# Fitting a minibinder to a bacterial carrier domain

A serine at the start of a helix, within an Asp-Ser-Met motif, is the landmark of this site on a carrier domain-containing protein from Pseudomonadota. All structures and binding effects described here were computed, and none was measured.

Target sequence: MEIHEEVLSLLDEVLCLDGRALSFDADTPLLGSLTELDSMAVIAVIQEIETRFGIEVPDDEVDGSSFATVGTVVDFVRRLSHA

Starting minibinder, 94 residues: SVKERQEIELAKFKPVVEAVAAKLKPDVAKELLSKFKQAEDGVENGDDTGIFLGFLTQFRLLQREGDPKGLQEIHNGAAPLFDIASLEIHKQNQ

The predicted pose of the binder on its target:
């Protein structure tokens, strides 16, 4: 499964969106727009990213711009996966 | 203004962070207060990304420490500031 598709699945499951995330695209806004993505949800998403992609997310790599859109989350995961 | 609101909410949040820190091991407490300082600096500098990072790293620290009560207290106290920072970041990325 491609990273983009895994991120959509992850968002759908963690945020309990009942399939809504599967129709998101790279430009879909998240932080500050998607009400389900609150502070506890961001922590859960990061934890699930670490688990599903087998990566460690350093504290200094987590900023709000990484969660601005689906595309920025995908770019974030790609960058950390190649580190 | 947004900054004035952030300053008001930050003043309310600070005693919560200090109370949580007081119950932690000294080295963990120092780290928590350092991450809170990062959020304070973010408010002062108008750096919404820095504010967001300061909160999120506090949450992650408490999660790693296994302090669910401290995490809940920090989350409850930080929620207004997190919401403001998230909205400002959204505006910056539209």
């Amino acid at each position: 499964m491609e990273i983009h598709e895994e991120v959509l699945s992850l968002l759908d499951e963690v945020l309990c969106l009942d399939g809504r995330a599967l129709s998101f695209d790279a430009d879909t806004p998240l932080l500050g727009s998607l009400t389900e993505l609150d502070s506890m949800a961001v922590i859960a998403v990061i934890q699930e990213i670490e688990t599903r992609f087998g990566i460690e997310v350093p504290d200094d790599e987590v900023d709000g711009s990484s969660f601005a859109t689906v595309g920025t989350v995908v770019d974030f995961v790609r960058r950390l996966s190649h580190a | 203004s947004v900054k004035e609101r952030q300053e008001i909410e930050l003043a309310k949040f600070k005693p919560v962070v200090e109370a949580v820190a007081a119950k932690l091991k000294p080295d963990v407490a120092k780290e928590l207060l350092s991450k809170f300082k990062q959020a304070e600096d973010g408010v002062e500098n108008g750096d919404d990304t820095g504010i967001f990072l300061g909160f999120l790293t506090q949450f992650r620290l408490l999660q790693r420490e296994g302090d669910p009560k401290g995490l809940q207290e920090i989350h409850n106290g930080a929620a207004p500031l997190f919401d403001i920072a998230s909205l400002e970041i959204h505006k910056q990325n539209q």

The binder faced the target with helices 3 and 4. Together they covered that serine, Ser39, a hydrophobic surface including Leu31, Val42, Ile43 and Val62, and an acidic patch formed by Glu50 and Asp59. Each mutation was made in the binder, on the best design so far, and judged against that design.

## The middle of helix 3

L56I made the modelled interaction stronger. The binder's Leu56 had rested against the target's Val42, Ile46 and Val62, whereas isoleucine kept the valines and let go of Ile46. Its branch lies closer to the backbone and may have fitted this surface better, though the contacts alone did not explain the gain. The mutation was carried forward.

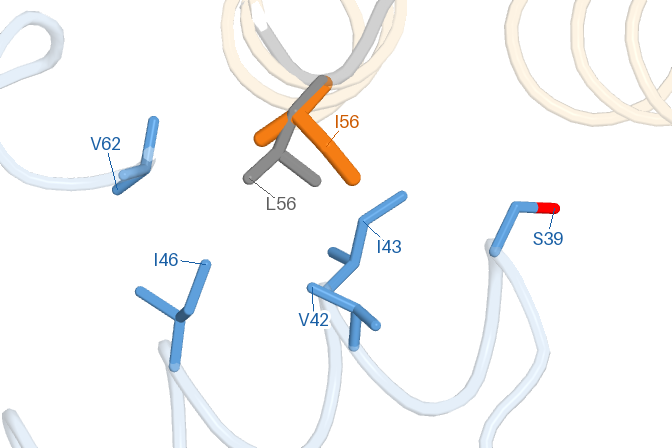
L56I near Val42, Ile46 and Val62, with the old side chain in gray, the new one in orange and the target's residues in blue. These views use one predicted model apiece and draw its polar contacts as dashes; only those that persist from model to model count as bonds in the text.

## Around the target's Ser39

F82Y, on helix 4, left predicted binding about the same. Tyrosine lay against the target's Asp38 and Ser39 just as phenylalanine had. The added hydroxyl seemed to be tolerated without contributing anything, and Phe82 stayed.

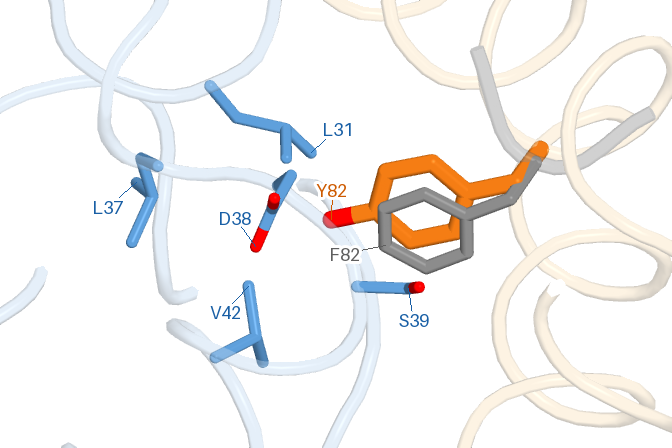
F82Y beside the target's Leu31, Asp38 and Ser39.

F82H gave a poorer predicted binder. Histidine still touched the target's Ser39 and formed a hydrogen bond to its backbone, but lost Asp38. That bond apparently did not compensate for a smaller, more polar ring, which costs more to remove from water. The mutation was dropped.

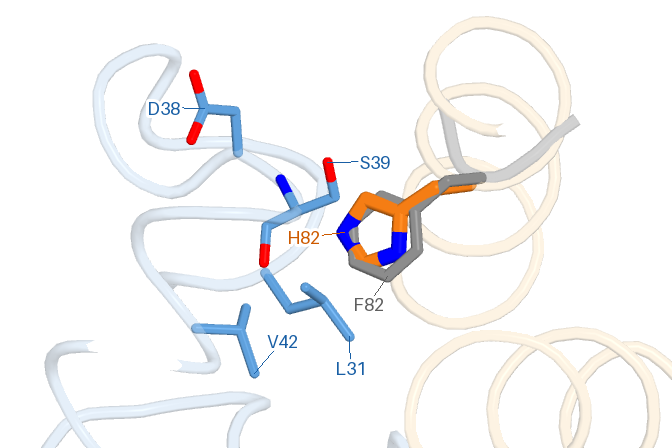
F82H with the target's Asp38, Ser39 and Val42.

With F59Y, on helix 3, the modelled interaction was essentially unchanged. Either ring leaned on the target's Ser39 and Ile43, and tyrosine added a hydrogen bond to Ser39. Such a bond often merely replaces one made with water, which may be why it brought no gain. The best design so far kept Phe59.

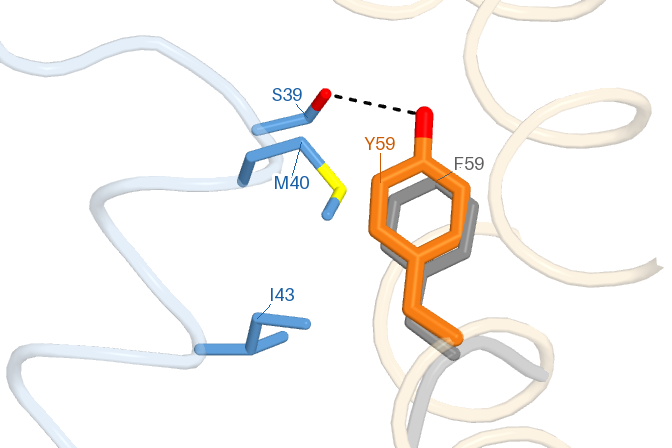
F59Y next to the target's Ser39, Met40 and Ile43.

## The loops at the edge of the site

T49N made the design more likely to bind, by the model. On helix 3, Thr49 had only grazed the target's Asp63 and Gly64. Asparagine settled against Asp63 and hydrogen-bonded to the backbone of Gly64 and Ser65, while the binder's Phe82 regained a contact with the target's Leu31. The amide probably reached backbone groups that the shorter threonine could not. Asn49 was kept.

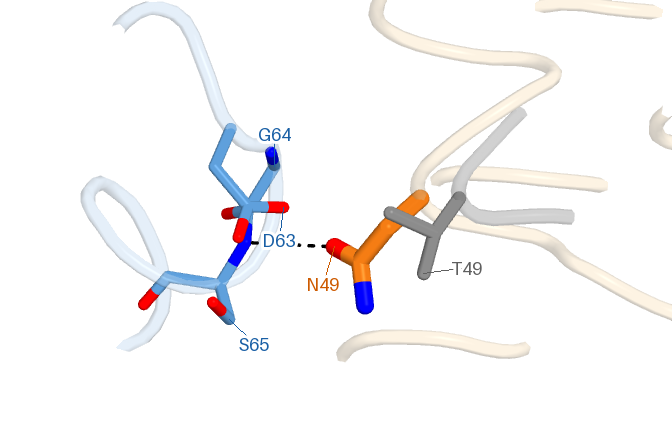
T49N alongside the target's Asp63, Gly64 and Ser65.

H90P, near the end of helix 4, weakened the modelled interaction. Histidine had covered the target's Pro29 and Gly32, but proline only brushed Leu31. Nearby binder residues picked up contacts, although Asn93 lost the target's Ala68. Proline lacks the backbone hydrogen that a helix needs, so local distortion may have added to the loss of the ring. His90 remained.

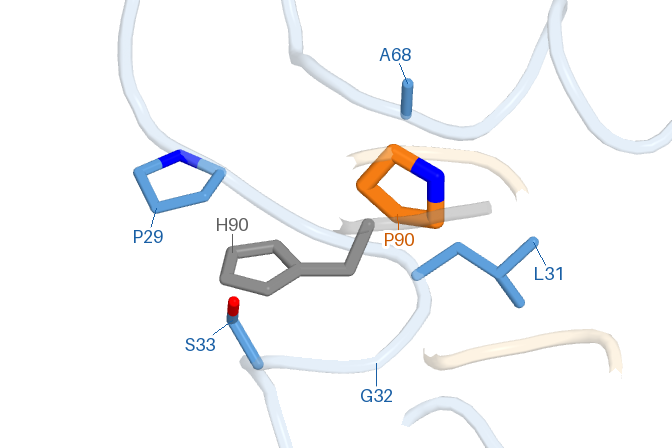
H90P near the target's Pro29, Leu31, Gly32 and Ala68.

## The Ser39 region and the acidic patch

F82W produced a poorer predicted binder and was set aside. Tryptophan preserved the contacts with the target's Leu31, Asp38 and Ser39 and also reached Val42, but the binder's Phe52 lost its own contact with that valine. The larger ring may have crowded the interface, gaining surface at a neighbour's expense.

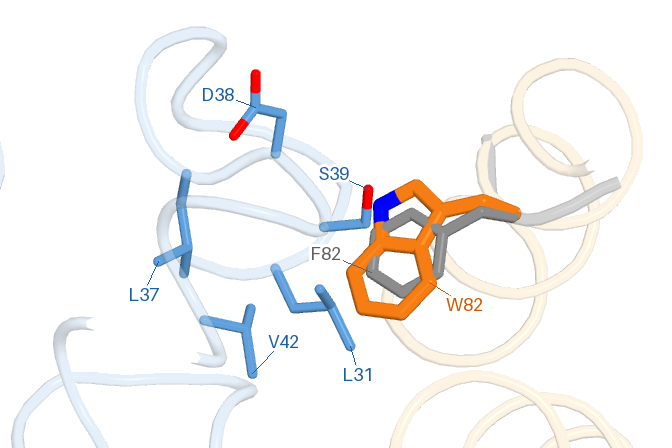
F82W among the target's Leu31, Asp38, Ser39 and Val42.

After F82S, the modelled interaction was far weaker. Serine hydrogen-bonded to the target's Ser39 but gave up the ring's packing against Leu31, Asp38 and Ser39. The binder's Asn49 and His75 also lost hydrogen bonds to the target's Gly64 and Ser39, respectively. Removing so much bulk probably loosened the wider interface, and Phe82 was retained.

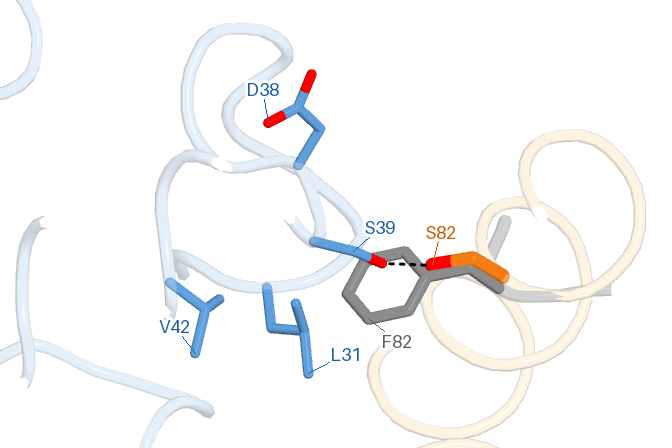
F82S facing the target's Leu31, Asp38 and Ser39.

R60N, on helix 3, left the design less likely to bind, by the model. Arginine had formed salt bridges with the target's Glu50 and Asp59 and a hydrogen bond to the backbone of Val57. Asparagine touched and hydrogen-bonded to Asp59 alone. A short, neutral amide seemed unable to span this acidic patch, so Arg60 stayed.

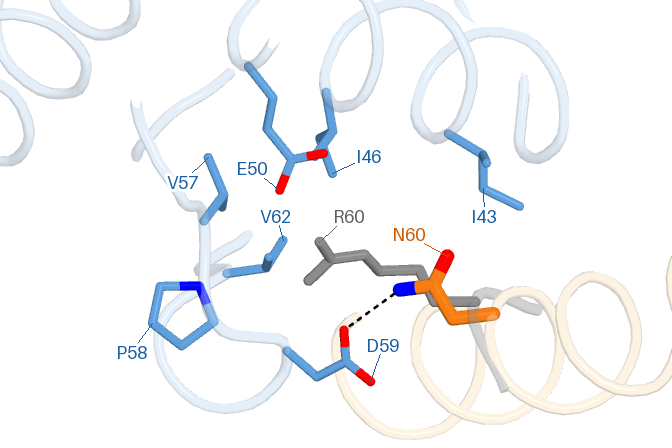
R60N with the target's Glu50, Val57 and Asp59.

F82L weakened the modelled interaction and was not kept. Leucine held on to the target's Ser39 but no longer met Leu31 or Asp38. Alongside the other mutations at position 82, this suggested that hydrophobicity alone was insufficient, and that a flat, six-membered ring suited the space best.

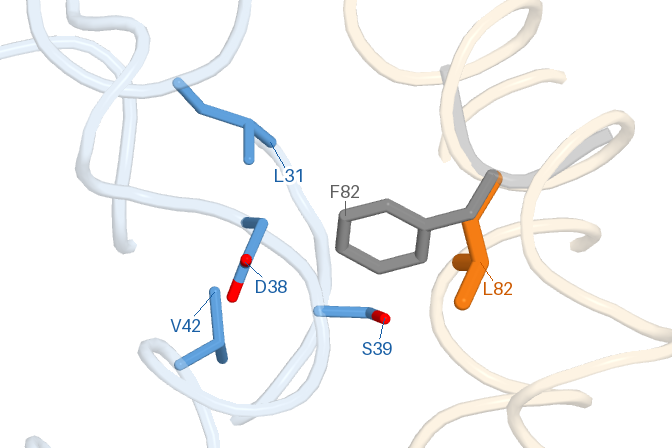
F82L beside the target's Leu31, Asp38 and Ser39.

R60A resulted in a poorer predicted binder. Alanine scarcely reached the target's Asp59 and made none of arginine's salt bridges or its backbone hydrogen bond. Since alanine is very comfortable in a helix, lost charge and reach were the likely cause, as with asparagine. Arg60 was again retained.

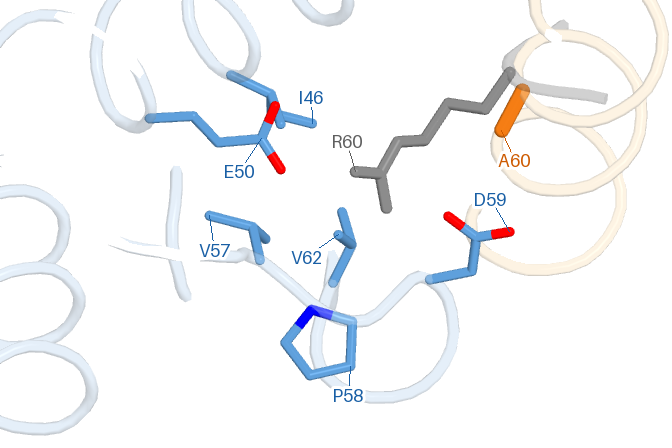
R60A opposite the target's Glu50, Val57 and Asp59.

## Along the face of helix 3

F59L made the modelled interaction far stronger. Leucine met the same target residues as phenylalanine, Ser39 and Ile43, and the differences appeared elsewhere. The binder's Phe52, Leu53 and Ile56 gained contacts with the target's Val62, Asp60 and Ser39, respectively. An aromatic ring at position 59, whether phenylalanine or tyrosine, may have propped the helix away from the surface, while leucine let it settle. The mutation was carried forward.

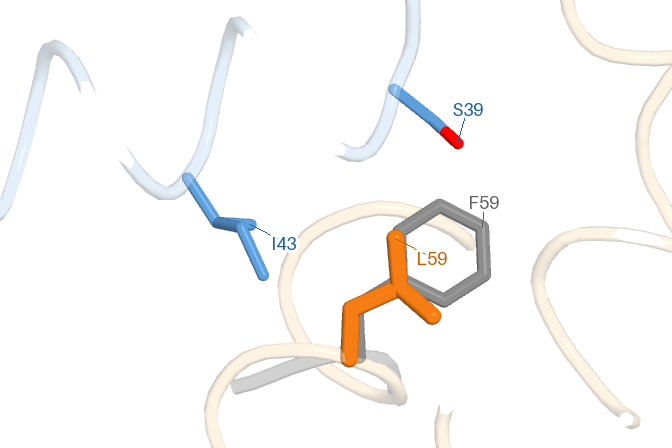
F59L against the target's Ser39 and Ile43.

L53A yielded a better predicted binder. Leucine had lain against the target's Asp60 and Val62, whereas alanine only skimmed Val62, and the binder's Thr57 now contacted that valine. Trimming the side chain may have eased the fit, or spared an acidic residue a hydrophobic neighbour. Ala53 became part of the best design so far.

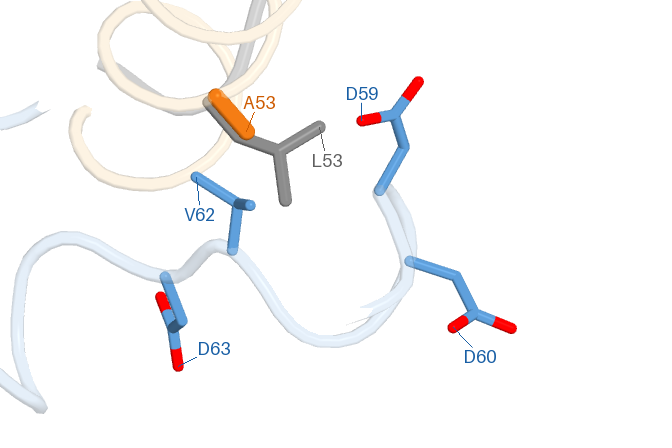
L53A near the target's Asp60, Val62 and Asp63.

With F55S, the design was about as likely to bind as before, by the model. Phenylalanine had touched the target's Ser39, and serine made no lasting contact with the target. That contact apparently counted for little, so not every aromatic residue at an interface is an anchor. With nothing gained, Phe55 stayed.

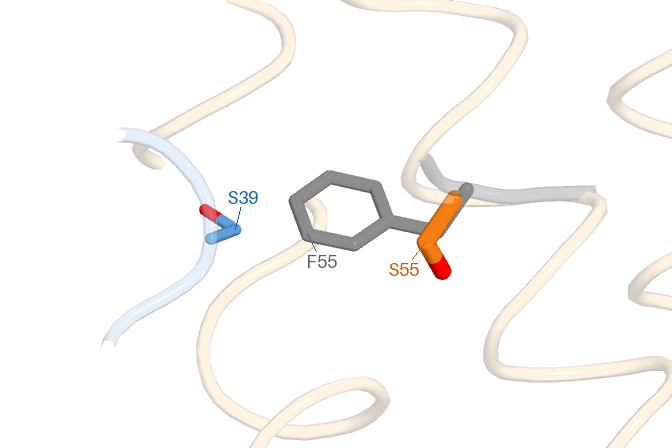
F55S and the target's Ser39.

F52N gave a far poorer predicted binder. Phe52 had nestled among the target's Leu31, Val42, Val62, Asp63, Gly64 and Phe67, while asparagine made only glancing contact with Leu31 and Gly64. The binder's Ile56, Ile89 and Asn93 lost contacts too. A small polar amide presumably left this largely hydrophobic pocket unfilled, and the mutation was discarded.

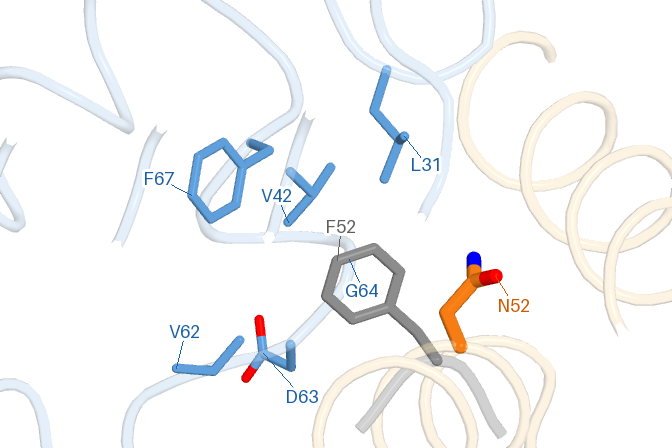
F52N amid the target's Leu31, Val42, Val62 and Phe67.

N49E made no clear difference to the modelled interaction. Glutamate preserved the hydrogen bonds to the backbone of the target's Gly64 and Ser65 and added one to the Ser65 side chain. It also brought a negative charge close to the target's Asp63, and the binder's Phe52 and His90 lost some packing. These effects may have cancelled out, and Asn49 remained.

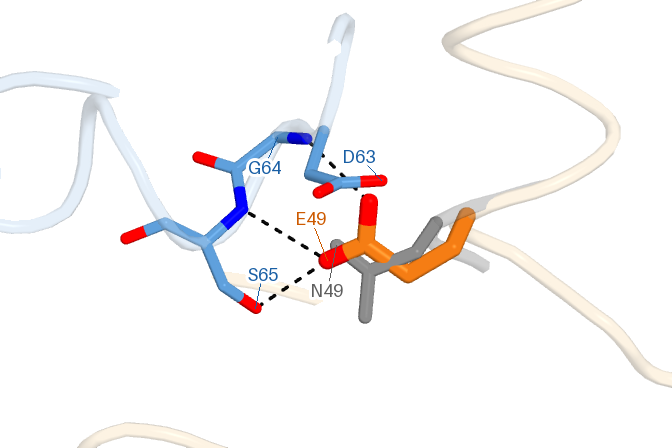
N49E by the target's Asp63, Gly64 and Ser65.

R64A left the design an equally good predicted binder, or nearly so. Arginine had formed a salt bridge with the target's Asp59, and alanine had no stable contact to replace it. The bridge was perhaps dispensable because the binder's Arg60 already engaged the same aspartate. The best design so far kept Arg64.

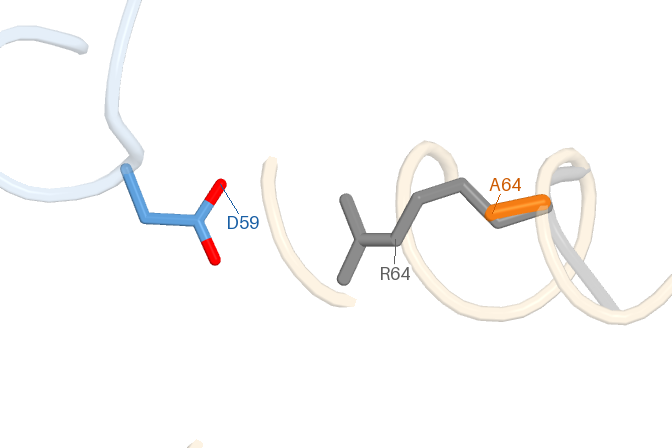
R64A across from the target's Asp59.

F52P made the design far less likely to bind, by the model. Proline held none of the ring's contacts, and the binder shifted on the target. Its Asn49 lost the target's Asp63 and Gly64, and its Phe55 came away from Ser39. Emptying the pocket probably did much of the damage, as with asparagine, and proline may also have distorted helix 3. Phe52 was retained.

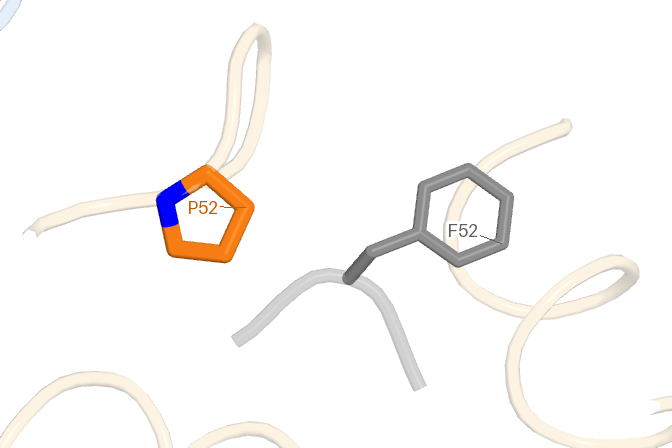
F52P, with the old binder laid onto the new pose and no target residue near enough to be drawn.

## The interface as a whole

The best design overall carried T49N/L53A/L56I/F59L. It was a far better predicted binder than the starting design, and its interface was modelled with confidence.

Final sequence: SVKERQEIELAKFKPVVEAVAAKLKPDVAKELLSKFKQAEDGVENGDDNGIFAGFITQLRLLQREGDPKGLQEIHNGAAPLFDIASLEIHKQNQ

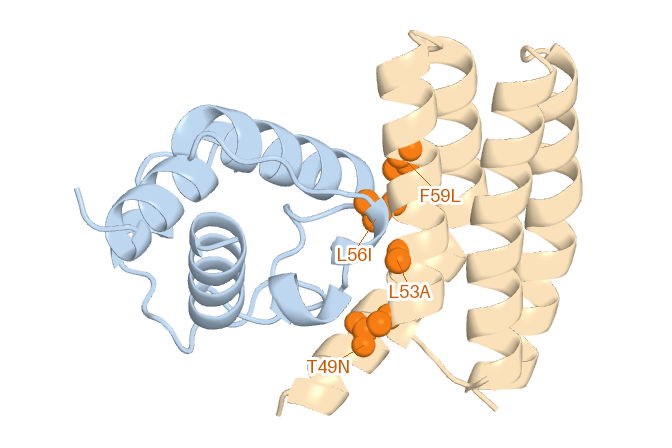
The final complex, with the target in pale blue, the binder in pale orange and the side chains of T49N/L53A/L56I/F59L as orange spheres.

The predictions favored a binder built on two aromatic anchors. Phe52 filled the pocket lined by the target's Leu31, Val42, Val62 and Phe67, and phenylalanine or tyrosine at position 82 covered the target's Asp38 and Ser39. Position 60 called for a long, positive side chain, with arginine bridging the target's Glu50 and Asp59. Position 49 did best with asparagine or glutamate, which could reach the backbone of the target's Gly64 and Ser65.

Around these residues, the predictions preferred modest aliphatic side chains along helix 3: leucine at 59 above all, with isoleucine at 56 and alanine at 53. The binder's Phe55 and Arg64 could each be replaced with little predicted effect. The choices to avoid were an aromatic ring at 59, a short neutral residue at 60, a small polar residue at either anchor, histidine, leucine or tryptophan at 82, and proline at 52 or 90.